Q: How can a small binder hold a site made largely of loops, where nonpolar side chains lie among charges and exposed backbone? The target is Cas5/CasD, a type I-E CRISPR-associated protein from Methanomicrobiales.

Target: MPEYLLFRLFGPMAAWGGMAVGEYRPAESHPSRSAVFGLVAAALGIRREEAALLRRLQEGYRMAVLVNASGNLIRDYHTTQVPSETTKKRAWPFATRREEVSVPRESLNTILSTREYFCDALYTVCLWPADDAPPYPLSALAEALRSPAFVPYLGRKSCPVTIPLQPQVIGGDNLRAAMDAAAFQDQNLLRSISRKGKGMLFWEGEDDMGFEIESRQTVPRRDVSLDRRQWQFTERKEHGALVQVPEGVR

Starting 67-residue minibinder: DYFYPFYKQFKILRKLVKQGKATSLSIETFKESFKYYYALYIKRYGKLSKEDKKYVEFIMKHLKELR

Predicted complex (target, then binder):
Amino acid sequence: MPEYLLFRLFGPMAAWGGMAVGEYRPAESHPSRSAVFGLVAAALGIRREEAALLRRLQEGYRMAVLVNASGNLIRDYHTTQVPSETTKKRAWPFATRREEVSVPRESLNTILSTREYFCDALYTVCLWPADDAPPYPLSALAEALRSPAFVPYLGRKSCPVTIPLQPQVIGGDNLRAAMDAAAFQDQNLLRSISRKGKGMLFWEGEDDMGFEIESRQTVPRRDVSLDRRQWQFTERKEHGALVQVPEGVR
Amino acid sequence: DYFYPFYKQFKILRKLVKQGKATSLSIETFKESFKYYYALYIKRYGKLSKEDKKYVEFIMKHLKELR
Repeated sequence: MPEYLLFRLFGPMAAWGGMAVGEYRPAESHPSRSAVFGLVAAALGIRREEAALLRRLQEGYRMAVLVNASGNLIRDYHTTQVPSETTKKRAWPFATRREEVSVPRESLNTILSTREYFCDALYTVCLWPADDAPPYPLSALAEALRSPAFVPYLGRKSCPVTIPLQPQVIGGDNLRAAMDAAAFQDQNLLRSISRKGKGMLFWEGEDDMGFEIESRQTVPRRDVSLDRRQWQFTERKEHGALVQVPEGVR
Repeated sequence: DYFYPFYKQFKILRKLVKQGKATSLSIETFKESFKYYYALYIKRYGKLSKEDKKYVEFIMKHLKELR
């Protein structure tokens, strides 16, 4: 019987990175693969320098994400003072001294940037082995998610998780069966935002994972990390469909 | 720094509260999570590092501003 690791992600802010457009940093509506495996690596205590281990981690598992609550999009505006191009040329003669702190205010440029967040979004994540030789058994991933070595975050470091992840390893004939058998103990407020009817499911693989799928989209996503230190990514196929939310993950 | 993510999130939440955009769910889950990870850290390490102490003290000093 196949096994599935299920866990919850929630925070007051989540920032699943899209491609930046100048000073605008958009957010995707659901976690990327690189964000999920970054979170799992942090829970395991794997550092960014351990590139081979990080690759094995990502290659060892398939992923699905159910959007239990879409949250609300907000925009956070920042201003930043940076030296102008003229100031950089003038400041070069001063780089051998501590005059950088004395750069006149008139030689600074103000940059307005916009960061998008989804507030109060709730997701159920599922991981399962890609083959019969994953680098960690699902029970080890679950233990790390219960007691993470580093604080997990939802895309950006400003977005730490704010509920227990409640990891569960569940046997089932397919993803839907495993999700039906789950048992999440959410606060009343959190249960009130979680969808009871249909919700968006995003998954990897070729079949319907046990769901009744009327209309499926399949898109490439550039979110499989090759090297997190250098922000190098490659593509995967992601399926998406509106599904009836299984009772165990409501 | 272990509590730097909480310090950053706290500052954003304060801004959202001032703008009338923060929800009770956001505020309450932040407070619960901060308490949880503080307890976990102390269980593991006994006391705060110098850098984390300043982040935690800043949050605690201003926590009542989240309502």

A: It must cover nonpolar surface without stranding polar groups away from water. Every structure and effect on binding here is computed, not measured.

Q: In the binder's first helix, P5 rests on target P160. Might P5->E be expected to bind more poorly?

A: Yes, far poorer binding is expected. No reliable pose emerges, perhaps because a charge suits that nonpolar ring badly.

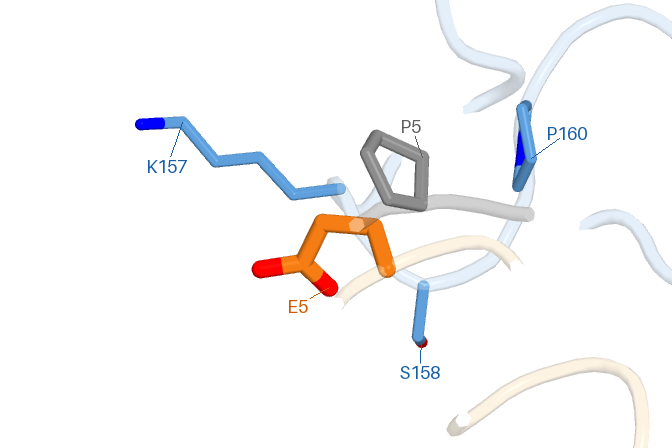
P5->E near target K157, S158 and P160, with the old side chain gray, the new orange and target residues blue. Only one of the repeated predictions is pictured each time, with dashes for its possible hydrogen bonds; some don't hold up in repeat predictions, and the text doesn't count them.

Q: Binder I12 touches target M13, S26 meets target P12 and D120, and R44 hydrogen-bonds to target S147 and P148. Are I12->V, S26->N and R44->M favourable together?

A: No, they are predicted to be unfavourable. V12 and N26 keep their partners, but M44 merely leans on S147, and binder T23 releases D120. Lost hydrogen bonds may be responsible.

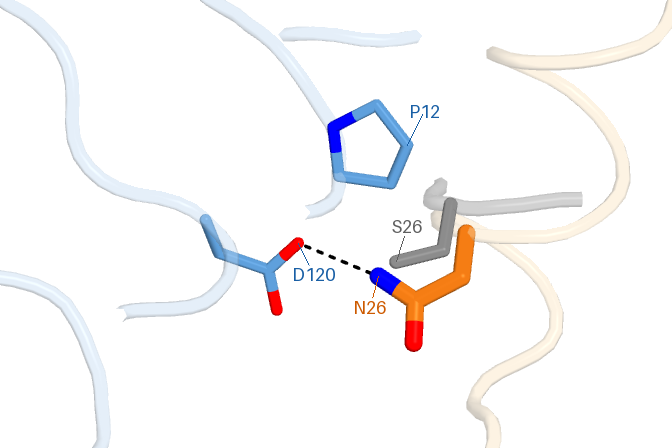
S26->N beside target P12 and D120.

Q: Back at the contact with target P160, any binding benefit from P5->A?

A: None; it is a predicted liability. Alanine touches target Y153 and P160, but binder F6 leaves target V151. Proline's rigidity may help position its neighbour.

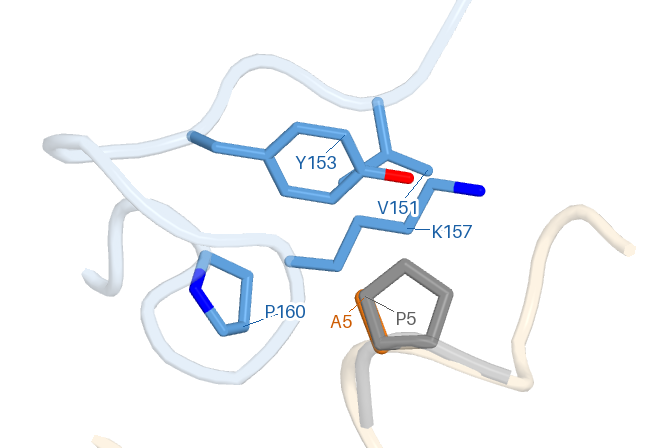
P5->A with target V151, Y153 and P160.

Q: Binder F6 covers target V151 and P160, S26 bonds to target D120, and F30 grazes target T162. Would F6->A, S26->F and F30->N loosen the grip?

A: Yes, the modelled grip loosens greatly. The binder shifts, F26 meets target P12, M13 and C119, and N30 also reaches P12. A6 scarcely reaches P160, suggesting that lost aromatic packing contributes.

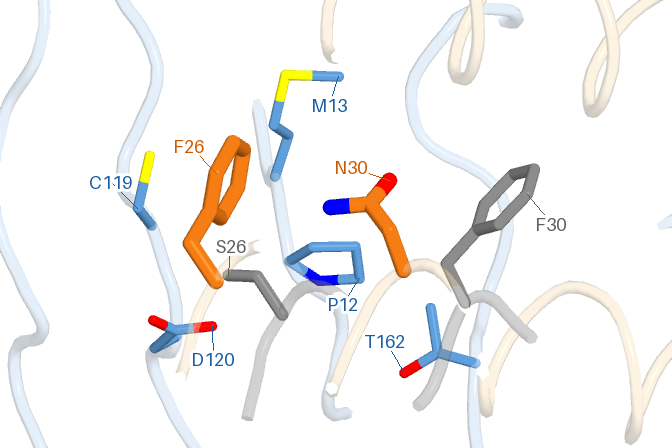
S26->F and F30->N near target P12, M13, C119 and D120.

Q: In the binder's second helix, F30 and S33 adjoin target T162, while Y37 covers target P148, P152 and V161. Might F30->D, S33->T and Y37->R weaken binding?

A: Yes, poorer binding is expected. In a shifted pose, T33 bonds to T162, but R37 makes little contact and D30 approaches target D120. Lost packing and charge repulsion are plausible costs.

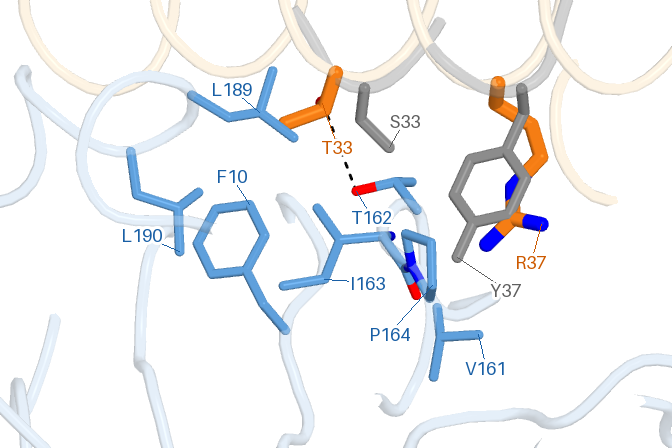
S33->T and Y37->R near target F10, V161 and T162, with the old binder laid onto the new pose.

Q: Binder Q9, in the first helix, lies against target P12, M13 and P160. Is Q9->L favourable?

A: Yes, the prediction is strongly favourable, and this variant becomes the current lead. Leucine touches the same residues, probably sparing the cost of burying a polar amide. Binder Y2 gains target A149 and F150, and binder Y36 gains target P164, although some hydrogen bonds disappear elsewhere.

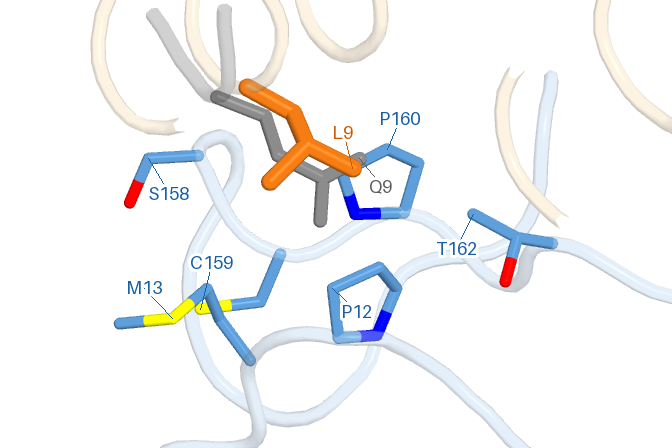
Q9->L among target P12, M13 and P160.

Q: With L9 on that patch, binder E32 grazes target Q187 and Y45 bonds to target A149's backbone. Any benefit from L9->K, E32->D and Y45->R?

A: None; they are a severe predicted liability. No dependable pose is found. Burying lysine's charge is a likely cause, though it is not isolated.

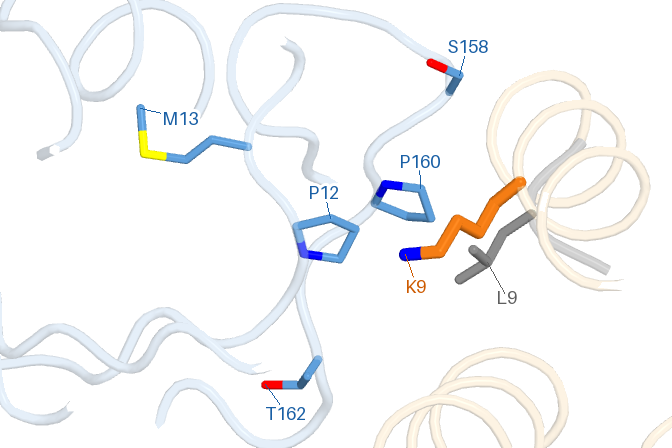
L9->K near target P12, M13 and P160.

Q: Binder K15 forms a salt bridge with target D76. Would K15->R, with L9->S on the nonpolar patch and S26->A beside target D120, lose grip?

A: Yes, the computed grip is far looser. R15 keeps the bridge, A26 loses the D120 bond, and S9 bonds to target S158's backbone. Serine leaves target P12 and M13, probably the main cost.

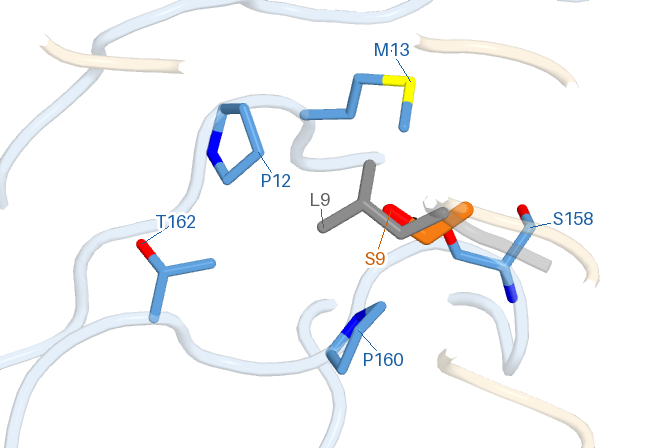
L9->S with target P12, M13, S158 and P160.

Q: Binder Y2 lies along target A149 to V151, L13 skims target P12, and T29 touches target F10 and bonds to T162. Might Y2->F, L13->I and T29->G bind more poorly?

A: Yes, much poorer binding is expected. F2 loses A149, I13 stays marginal, and G29 gives up threonine's packing and hydrogen bond, which may matter most.

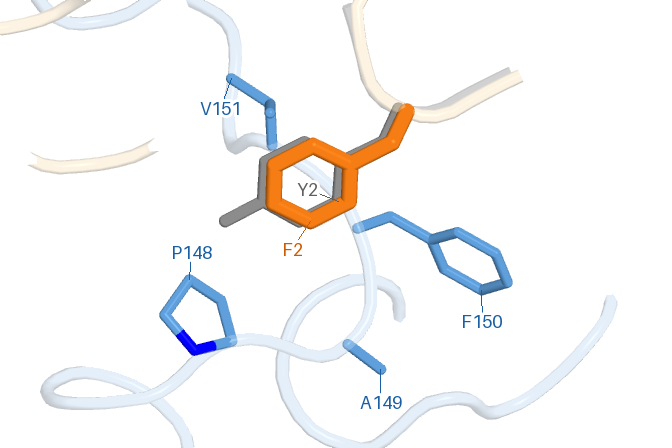
Y2->F beside target A149, F150 and V151.

Q: Binder Y2 and R44 both touch target A149, while L9 covers the nonpolar patch. Are Y2->E, L9->M and R44->I favourable?

A: No, they are predicted to be highly unfavourable. The binder moves, E2 has no stable partner, M9 misses target P12, and I44 settles on target P148, F150 and V151. Losing the tyrosine ring may contribute.

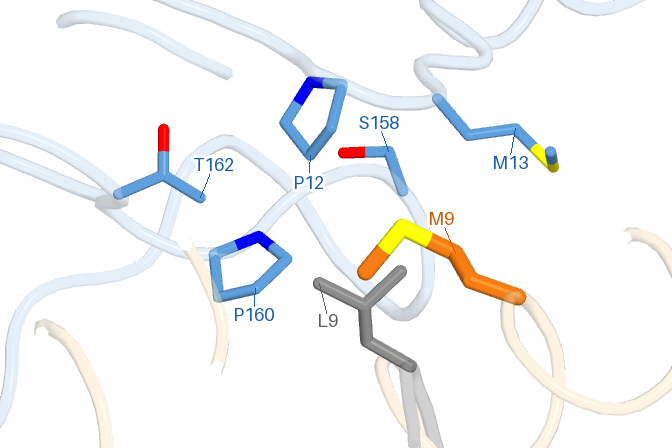
L9->M near target P12, M13 and P160.

Q: Binder T23, between the helices, and S26 both bond to target D120, and L13 skims target P12. Any benefit from L13->I, T23->I and S26->N?

A: None; predicted binding falls sharply. I13 and I23 make little or no contact, and N26 moves to target L189. Removing both bonds to D120 probably unsettles this region, where binder L25 also loses packing.

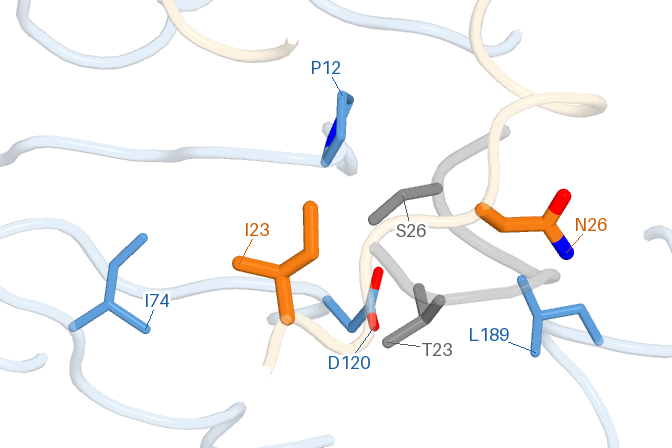
S26->N and T23->I with target I74, D120 and L189.

Q: Binder Y36 rests on target P164. Would Y36->W lose grip?

A: No, the modelled grip stays about the same, so the current lead stands. Tryptophan only brushes target R146 and P148, and gains and losses elsewhere may cancel.

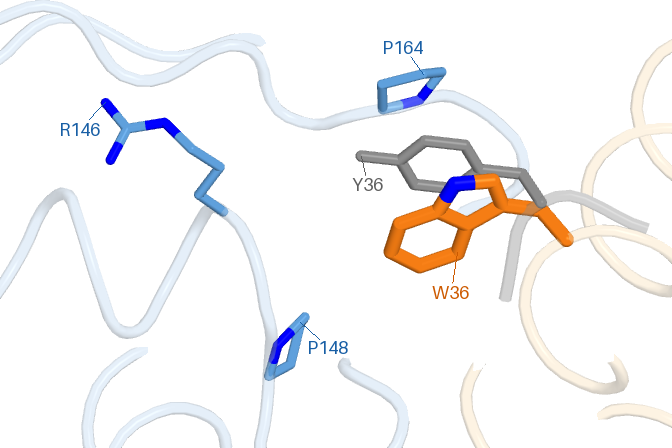
Y36->W near target R146, P148 and P164.

Q: Binder Y2 covers target A149 to V151, I12 touches target M13, and S33 touches target T162. Might Y2->F, I12->L and S33->T weaken binding?

A: Yes, weaker binding is expected. Yet F2 keeps its partners, L12 adds target Y117, and T33 bonds to target backbone. Binder Y37 loses its hold on target V161 and I163, but the contacts offer no clear explanation.

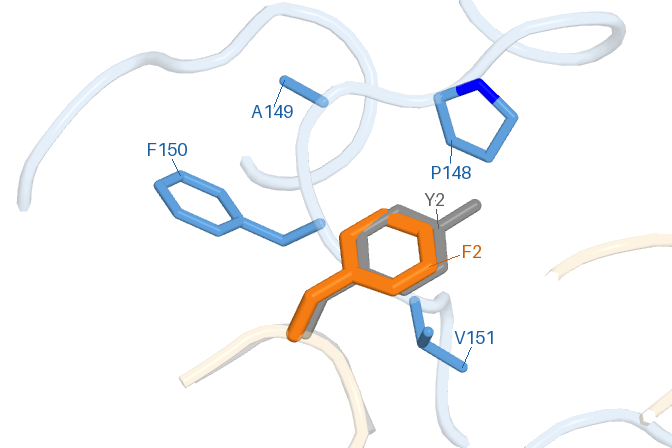
Y2->F against target P148 to V151.

Q: Is S33->D alone, at that contact with target T162, favourable?

A: No, the prediction is unfavourable. Aspartate bonds to T162, but the pose shifts and binder Y2 and F6 lose packing. A charge may be awkward to accommodate here.

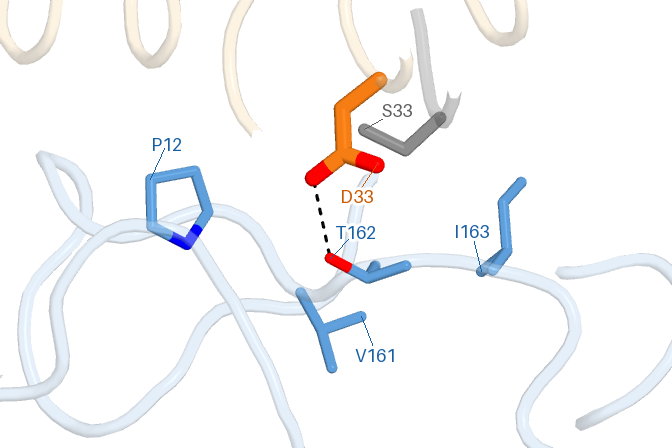
S33->D beside target V161, T162 and I163.

Q: Binder Q19 has no steady partner, S26 meets target P12 and D120, and S33 touches target T162. Any benefit from Q19->R, S26->A and S33->G?

A: Yes, a predicted benefit, and all three enter the current lead. R19 grazes target D76, A26 keeps P12 without the D120 bond, and G33 scarcely meets T162. Binder F6 gains T162 and Y37 gains packing on target I163, so smaller side chains may permit closer seating, though no single change can be credited.

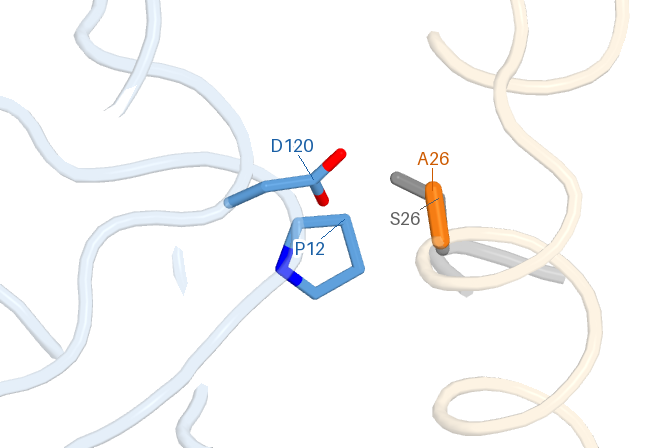
S26->A beside target P12 and D120.

Q: Binder L25 nestles among target F10, D120, L189, L190 and I193. Binder F6 covers target V151, P160 and T162, and Y37 holds target V161 and I163. Would F6->L, L25->D and Y37->I lose grip?

A: Yes, the predicted grip loosens greatly. L6 retains only P160, I37 moves to V151, and D25 merely skims target L189 and S192. A carboxylate probably suits that mostly hydrophobic pocket poorly.

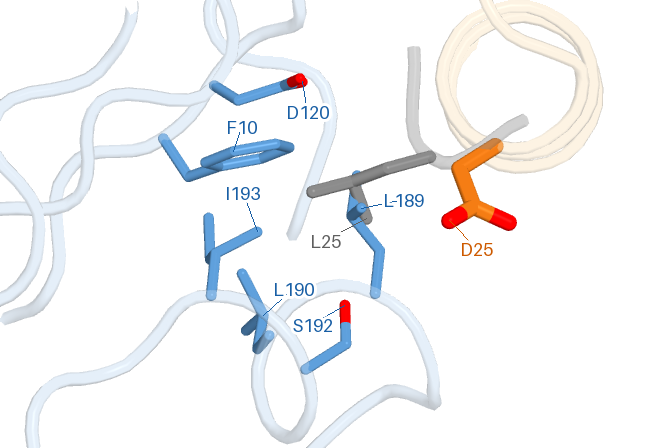
L25->D near target F10, D120, L189, L190 and I193.

Q: Which design comes out best overall?

A: The one carrying Q9->L, Q19->R, S26->A and S33->G. Its interface is confidently modelled, with far better predicted binding than the start.

Final design: DYFYPFYKLFKILRKLVKRGKATSLAIETFKEGFKYYYALYIKRYGKLSKEDKKYVEFIMKHLKELR

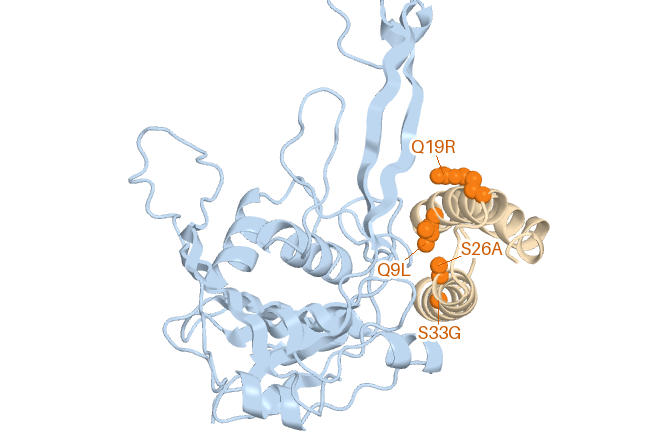
The final complex, target pale blue and binder pale orange, with side chains that differ from the start as orange spheres.

Q: What does this target want from a binder?

A: Most clearly, the predictions favour leucine at binder position 9, against target P12, M13 and P160, and proline at 5. Combined changes suggest, less directly, keeping aromatic rings at 2, 6 and 37, leucine at 25, and the hydrogen bonds from binder T23, T29 and R44. Binder K15 supplies a positive partner for target D76, while position 36 tolerates tyrosine or tryptophan.

The predictions also favour small, uncharged residues at binder positions 26 and 33. They disfavour acidic side chains at 5 and 33, and probably any charge at 9 or 25.